# Virion structural protein (Bacillaceae): minibinder design notes

The target is a virion structural protein from Bacillaceae; the sequence used may be one domain of it.

Target sequence: MPNYNVFSNIRDPLTTEDIAATSAANGVNYRATTGSVGVAANAFLAFQLLNPTTSRYAARIGRILGGAVTNTAIFLMRNATVSGATTLQAINTNFGYANASQLIPSFSTSTVNPVVGGGTFSTLIQTAGIITDDELGKVILPPNSRLVIDVQNLTNQTNTLAITLGWSEVSPTS

Starting binder, 65 residues: SIIKEIIRIIRDILQIILNPAIKRLMKLNEEGDDSEEAERMREILNRMIITIHNIQAELNKLLAQ

Modelled complex:
């Protein structure tokens, strides 16, 4: 009698879980935020996520949350760098895990656009409010790569901005 | 150096061009005009905005050397 398992006989539909939820359950989902930052007229807030050469993981970008009191332009950039950046804390989103992120989030504010090199792959132009960009793991940072989120205050007044980025750390595909 | 000062000036001039282009695109988006002319204008502005922003990033790379 063959000992073939009947796993193909599914009585309940399979549940699917998005990458962020599965990664959080496994303790490898992270988030970093600038908090609220005052940005001068026509000035910039740039967020950078670095996956260093020493990392054992690829990062899959989940959600970019932004907030602005008034008009902004947002540029998502592949492999740019941010000059003068201050390191942020990456927080594990599973409160039962203490695993530290191997990626390095940072940010800078500047009256001159602080981004260096790279290339823009997405733009958003936004009035006041909450900005959500769900990448759902479709932006992937292997070791030795960077995501930059460059935000310009489009007004002649101080604008209050915030950027929050979520990502999962997964084994890179060989 | 004189070369780096010229590069800074070019970057700053590009920003003077970039800011009105972004604001015009925002206005077109708010108006919701679906005409062929408006779509062509949005495409031109988007291409211009991305190109100028990328050029500024490259100029910053030269300034960092």
């Amino acid at each position: 009698m063959p000992n073939y398992n009947v796993f193909s006989n599914i009585r309940d539909p399979l549940t699917t879980e998005d990458i962020a939820a599965t990664s959080a359950a496994n303790g490898v989902n992270y988030r970093a935020t600038t908090g609220s930052v005052g940005v001068a007229a026509n000035a910039f807030l740039a967020f950078q996520l670095l996956n260093p050469t020493t990392s054992r993981y690829a990062a899959r970008i989940g959600r970019i949350l932004g907030g602005a009191v008034t008009n902004t332009a947002i540029f998502l950039m592949r492999n740019a760098t941010v000059s003068g950046a201050t390191t942020l804390q990456a927080i594990n989103t599973n409160f039962g895990y203490a695993n530290a992120s191997q990626l390095i989030p940072s940010f800078s504010t500047s009256t001159v656009n602080p981004v260096v090199g790279g290339g823009t792959f997405s733009t958003l132009i936004q009035t006041a409010g909450i900005i959500t960009d769900d990448e759902l793991g479709k932006v992937i940072l292997p070791p030795n790569s960077r995501l930059v989120i460059d935000v310009q205050n489009l007004t002649n007044q101080t604008n209050t901005l915030a950027i929050t980025l979520g990502w999962s750390e997964v084994s890179p595909t060989s | 150096s004189i070369i780096k000062e010229i590069i800074r000036i070019i970057r700053d001039i590009l920003q003077i061009i970039l800011n009105p282009a972004i604001k015009r695109l925002m206005k077109l988006n708010e108006e919701g005009d679906d005409s062929e002319e408006a779509e062509r204008m949005r495409e031109i502005l988007n291409r211009m905005i991305i190109t100028i922003h990328n050029i500024q990033a490259e100029l910053n790379k030269l300034l960092a050397q």

Every structure here is computed, and every statement about binding is inferred from those structures; nothing has been measured.

## Ala57Arg and Lys61Glu

For the Ala57Arg and Lys61Glu variant, the interface with the target is predicted to bind far worse. Both positions are on the binder's second helix. In the starting design, Ala57 sits against target Val115 and Gly117 and shares a backbone-to-backbone hydrogen bond with Gly117, while Lys61 rests on Val116. With both replacements, the model no longer places the binder reliably. Arginine is much bulkier than alanine, and glutamate reverses lysine's charge, so either could be responsible; the candidate doesn't separate them. The starting design remains the best design so far.

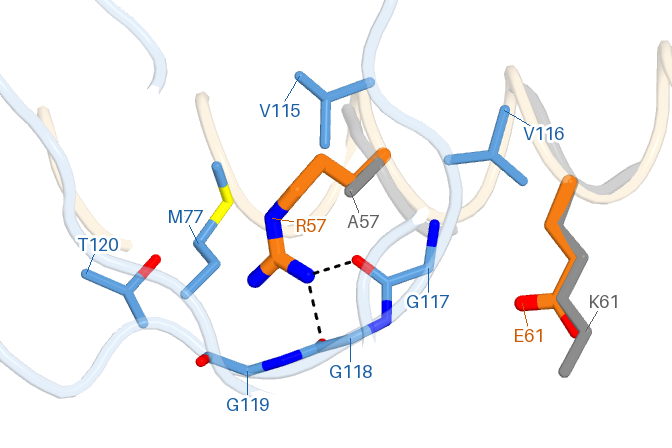
Ala57Arg and Lys61Glu near target Val115, Val116 and Gly117, with old side chains in gray, new ones in orange and target residues in blue. Throughout, dashed lines are the polar contacts of just the one model drawn; the text counts only contacts that most of the models share.

## Ile49Leu and His53Tyr

For the Ile49Leu and His53Tyr variant, we'd expect binding to be much weaker than the running best's. Ile49 lies against target Phe75. One helical turn on, His53 touches Phe75, Met77 and Asp150 and hydrogen-bonds to Asn113, Thr120 and Asp150. The new model has no dependable pose, so there are no new contacts to compare. Tyrosine is larger than histidine and may not fit among so many polar partners, but the leucine came with it and its share is unknown. Neither replacement is kept.

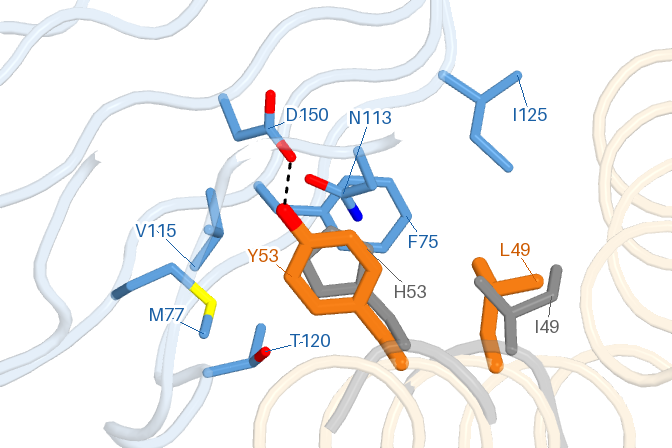
Ile49Leu and His53Tyr, with target Phe75, Met77, Asn113, Thr120 and Asp150 among the residues drawn.

## Glu58Leu

Looking at Glu58Leu, the predicted binding verdict is neutral. Glu58, on the second helix, only grazes the target's Gly117 and Gly118, and Leu58 makes an equally light contact with Gly117. Swapping a charged side chain for a greasy one probably matters little where the target is hardly touched. The best design so far keeps its glutamate.

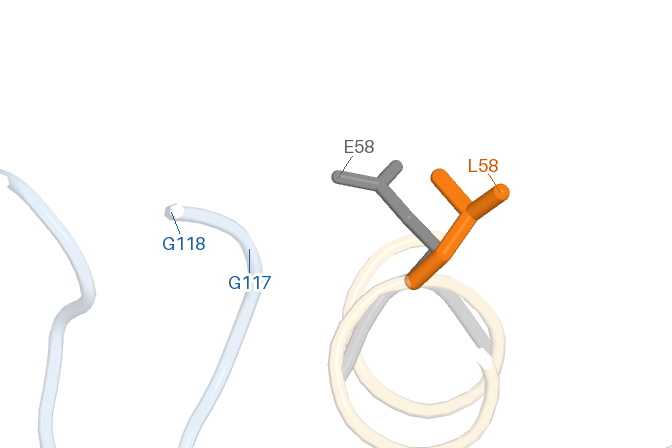
Glu58Leu beside target Gly117 and Gly118.

## Arg11Tyr

For the Arg11Tyr variant, the interface with the target is predicted to bind worse. Arg11, on the first helix, lies against Val112 in a target loop. Tyr11 only brushes Val112 and Asn113. Further along the same helix, Gln15 and Asn19 lose their hydrogen bonds to target Gln152, and Ile22 loses its contact with Ile125. Tyrosine lacks arginine's charge and long, flexible chain, which may explain the poorer local contact, though not clearly the losses farther away. Arg11 stays.

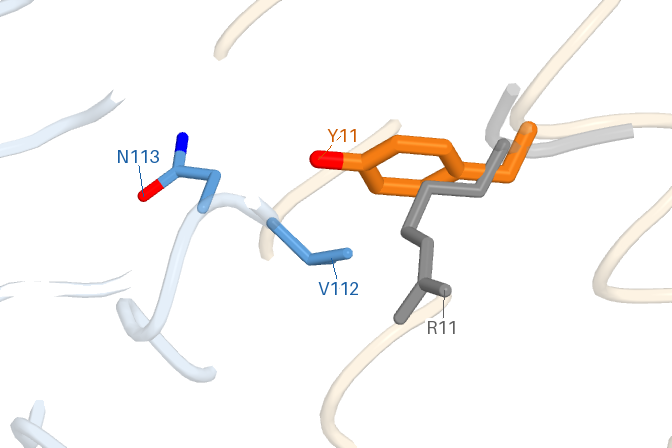
Arg11Tyr beside target Val112 and Asn113.

## Asn54Asp

For the Asn54Asp variant, we'd expect binding to be stronger than the running best's. Asn54, on the second helix, hydrogen-bonds to both the side chain and the backbone of target Thr120. Asp54 keeps both bonds and adds contact with Gly119, while Gln15 loses its bond to Gln152. Aspartate is almost the same size as asparagine, which likely helps it keep the old bonds, but the contacts explain the gain only in part. This candidate becomes the best design so far, and Asp54 is carried forward.

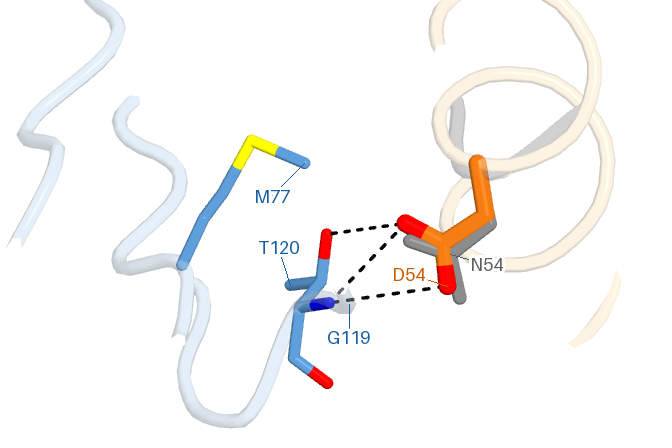
Asn54Asp beside target Met77, Gly119 and Thr120.

## Leu25Val

Looking at Leu25Val, the predicted binding verdict is neutral. Leu25, on the first helix, lies against target Ile125, and so does Val25. Both side chains are nonpolar and differ little in size, so the similar result is unsurprising. The best design so far keeps leucine.

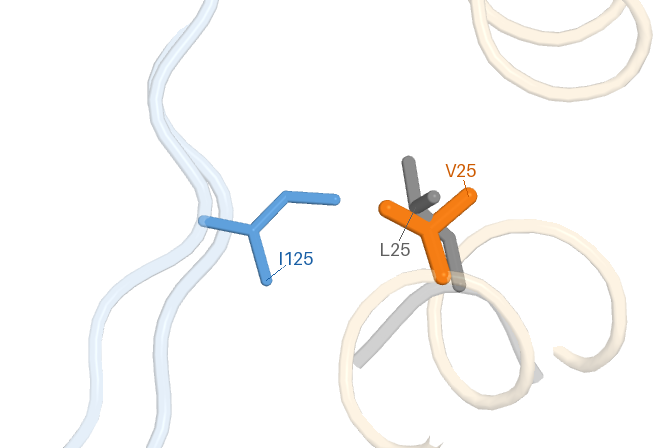
Leu25Val beside target Ile125.

## Ile22Met and Ala57Pro

For the Ile22Met and Ala57Pro variant, the interface with the target is predicted to bind far worse. Ile22, on the first helix, touches target Ala73, Ile125 and Leu154. Ala57, on the second, contacts Val115, Val116 and Gly117 and holds its backbone bond to Gly117. The model finds no credible arrangement for the new pair. Proline is a poor fit inside a helix, which makes it the likelier cause, but methionine was not tested alone. Ile22 and Ala57 both stay.

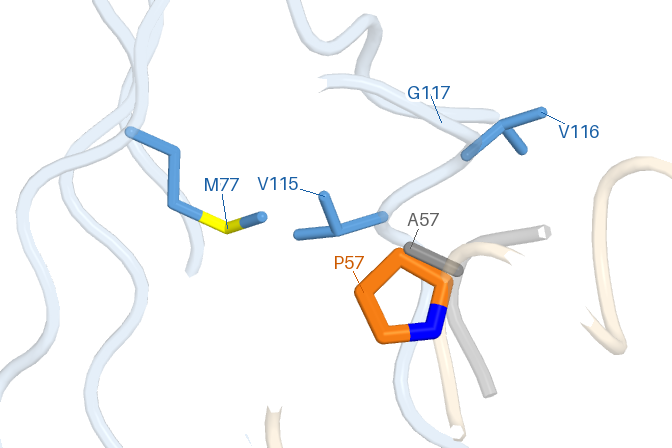
Ala57Pro beside target Met77, Val115, Val116 and Gly117.

## Glu30Asn

For the Glu30Asn variant, we'd expect binding to be on par with the running best's. Glu30, on the first helix, makes only a passing contact with Thr127 in a target loop, and Asn30 does the same. Ala57 loses its touch on Val116, with no visible cost in the prediction. Both side chains are polar, and the charge seems to matter little here. The replacement is not carried forward.

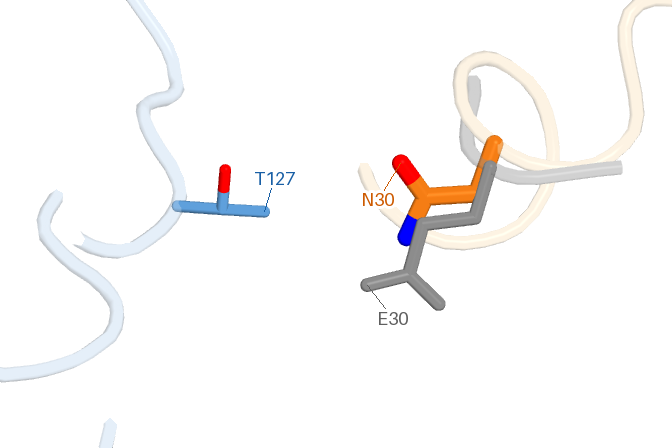
Glu30Asn beside target Thr127.

## Asn60Tyr

Looking at Asn60Tyr, the predicted binding verdict is strongly unfavorable. Asn60, near the end of the second helix, hydrogen-bonds to the target backbone at Asn113 and Val115 and lies against Val116. With tyrosine there, the model loses any convincing pose. This is a single replacement, so the predicted loss belongs to it: a large aromatic ring probably cannot take the place of a small polar side chain. Asn60 stays.

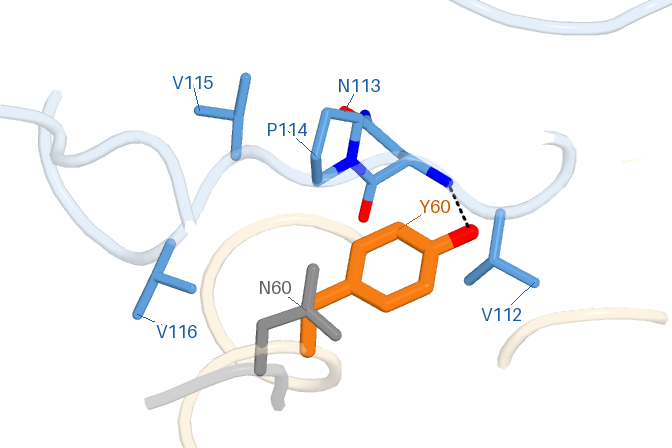
Asn60Tyr beside target Val112, Asn113, Pro114, Val115 and Val116.

## Lys23Arg

For the Lys23Arg variant, the interface with the target is predicted to bind no differently. Lys23, on the first helix, hydrogen-bonds to the backbone of target Leu154. Arg23 keeps that bond and adds one to Asn42, and Gln15 regains its bond to Gln152. Both side chains are long and positively charged, which fits the even result, although the extra bonds bring no predicted gain. Lysine remains in the best design so far.

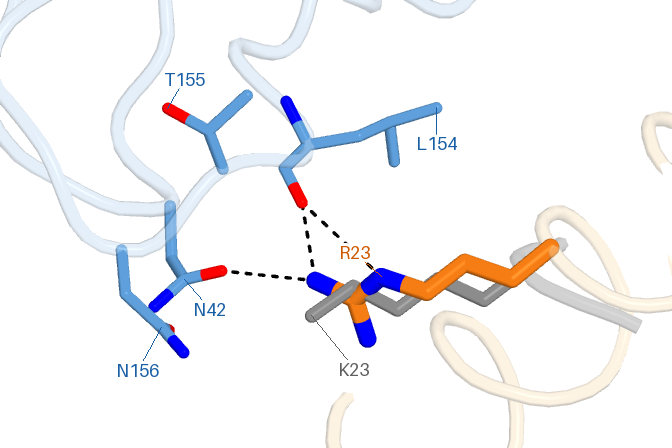
Lys23Arg beside target Asn42, Leu154, Thr155 and Asn156.

## Lys23Leu and Asp54Glu

For the Lys23Leu and Asp54Glu variant, we'd expect binding to be much weaker than the running best's. Leu23 loses the hydrogen bond to Leu154 and merely grazes that residue. Glu54 keeps both bonds to Thr120 but trades contact with Gly119 for contact with Thr120. Leucine cannot replace lysine's polar, charged end, and glutamate is longer than aspartate; either change may hurt, and the pair leaves their shares open. Both original residues stay.

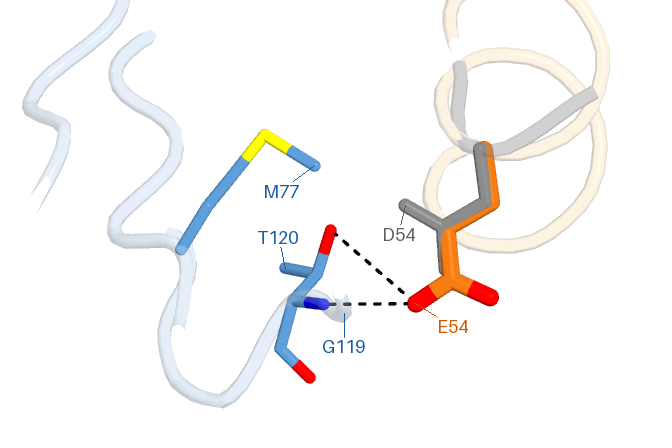
Asp54Glu beside target Met77, Gly119 and Thr120.

## Ile9Lys and Lys23Arg

Looking at Ile9Lys with Lys23Arg, the predicted binding verdict is neutral. Residue 9, early in the first helix, has no lasting contact with the target as isoleucine or as lysine. Arg23 again bonds to Asn42 and to the backbone of Leu154, and Gln15 again reaches Gln152. A charge at position 9 probably matters little to an interface it doesn't touch. Neither replacement is carried forward.

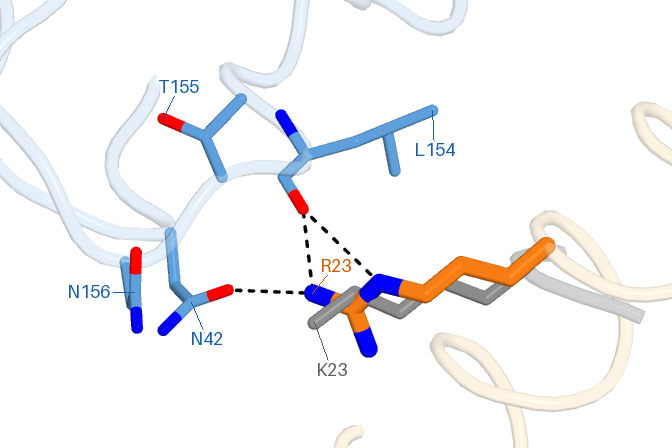
Lys23Arg beside target Asn42, Leu154, Thr155 and Asn156, in the candidate that also carries Ile9Lys.

## Asp54Glu and Glu58Gln

For the Asp54Glu and Glu58Gln variant, the interface with the target is predicted to bind far worse. Glu54 touches Gly119 and Thr120 and keeps its bond to the Thr120 backbone, but not the one to the Thr120 side chain. Gln58 gains a bond to the backbone of Gly118, while Ala57 loses Val116. The longer glutamate may sit less well than aspartate, but it has never been tried alone. Asp54 and Glu58 stay.

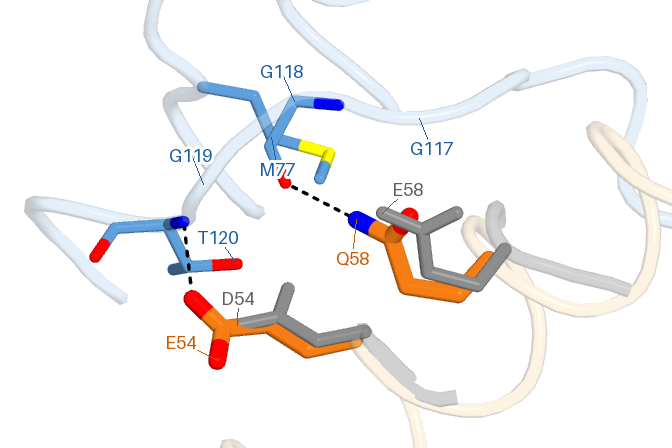
Asp54Glu and Glu58Gln, with target Met77, Gly117, Gly118, Gly119 and Thr120.

## Ile22Ala and Met26Leu

For the Ile22Ala and Met26Leu variant, we'd expect binding to be stronger than the running best's. Both positions are on the first helix. Ala22 keeps Leu154 but gives up Ala73 and Ile125. Leu26 holds Asn71 and Ile125, drops Leu154, and adds Gln126 and Thr127. On the second helix, Asn46 gains a hydrogen bond to Thr123. The smaller alanine may let the helix settle differently, but the two replacements were made together and the credit can't be divided. Both are carried forward in the new best design so far.

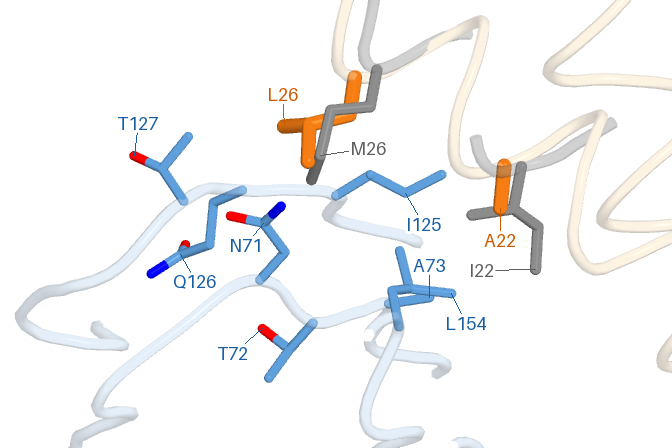
Ile22Ala and Met26Leu, with target Asn71, Ala73, Ile125, Gln126, Thr127 and Leu154 among the residues drawn.

## Leu25Val, on the updated design

Looking at Leu25Val again, now beside Ala22 and Leu26, the predicted binding verdict is neutral. Val25 still lies against Ile125, as Leu25 does. Around it, Gln15 gains a bond to Gln152, while Lys23 loses contact with Leu154 and Asn46 loses its bond to Thr123. One nonpolar side chain again seems to stand in for the other. Leucine stays.

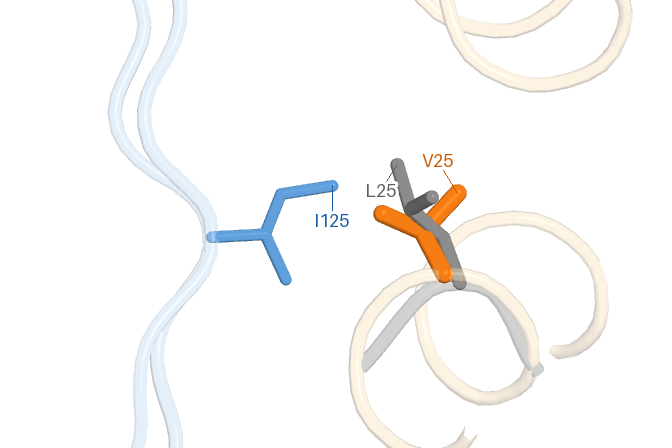
Leu25Val beside target Ile125, on the updated design.

## Pro20Ala

For the Pro20Ala variant, the interface with the target is predicted to bind no differently. Residue 20, on the first helix, has no lasting target contact before or after. Elsewhere, Gln15 bonds to Gln152, Leu18 meets Phe75 and His53 bonds to Thr120, while Lys23 loses Leu154 and Leu26 loses Thr127. These gains and losses may roughly cancel. Proline stays.

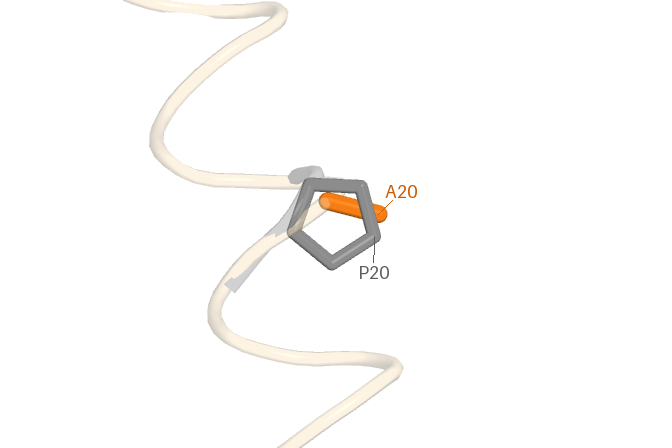
Pro20Ala, at a position with no target residue close enough to be drawn.

## The overall best

The overall best is the design with Ile22Ala, Met26Leu and Asn54Asp, predicted to bind far better than the starting design.

Final binder: SIIKEIIRIIRDILQIILNPAAKRLLKLNEEGDDSEEAERMREILNRMIITIHDIQAELNKLLAQ

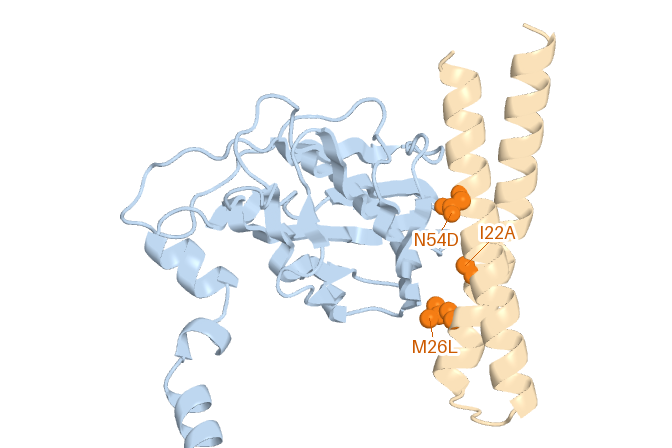
The whole final complex, with the target in pale blue, the binder in pale orange and the side chains that differ from the start as orange spheres.

## What this target wants from a binder

The predictions favor a second helix that keeps small or polar side chains close to the target. Asp54 serves Gly119 and Thr120, and Asn60 serves the backbone of Asn113 and Val115; tyrosine at 60 is best avoided. Ala57 suits the Val115 and Gly117 stretch, and His53 suits its mixed surroundings, though the failures at both positions came in pairs. Glutamate at 54 also looks risky, again only from paired replacements.

On the first helix, the predictions favor Arg11 over tyrosine near Val112, and a long, positively charged residue at 23, either lysine or arginine. A nonpolar residue at 25, leucine or valine, suits Ile125. Ala22 with Leu26 is favored as a pair. Positions 9 and 20 lie off the interface, and position 30 and, for leucine at least, position 58 tolerate change, so they offer little predicted leverage.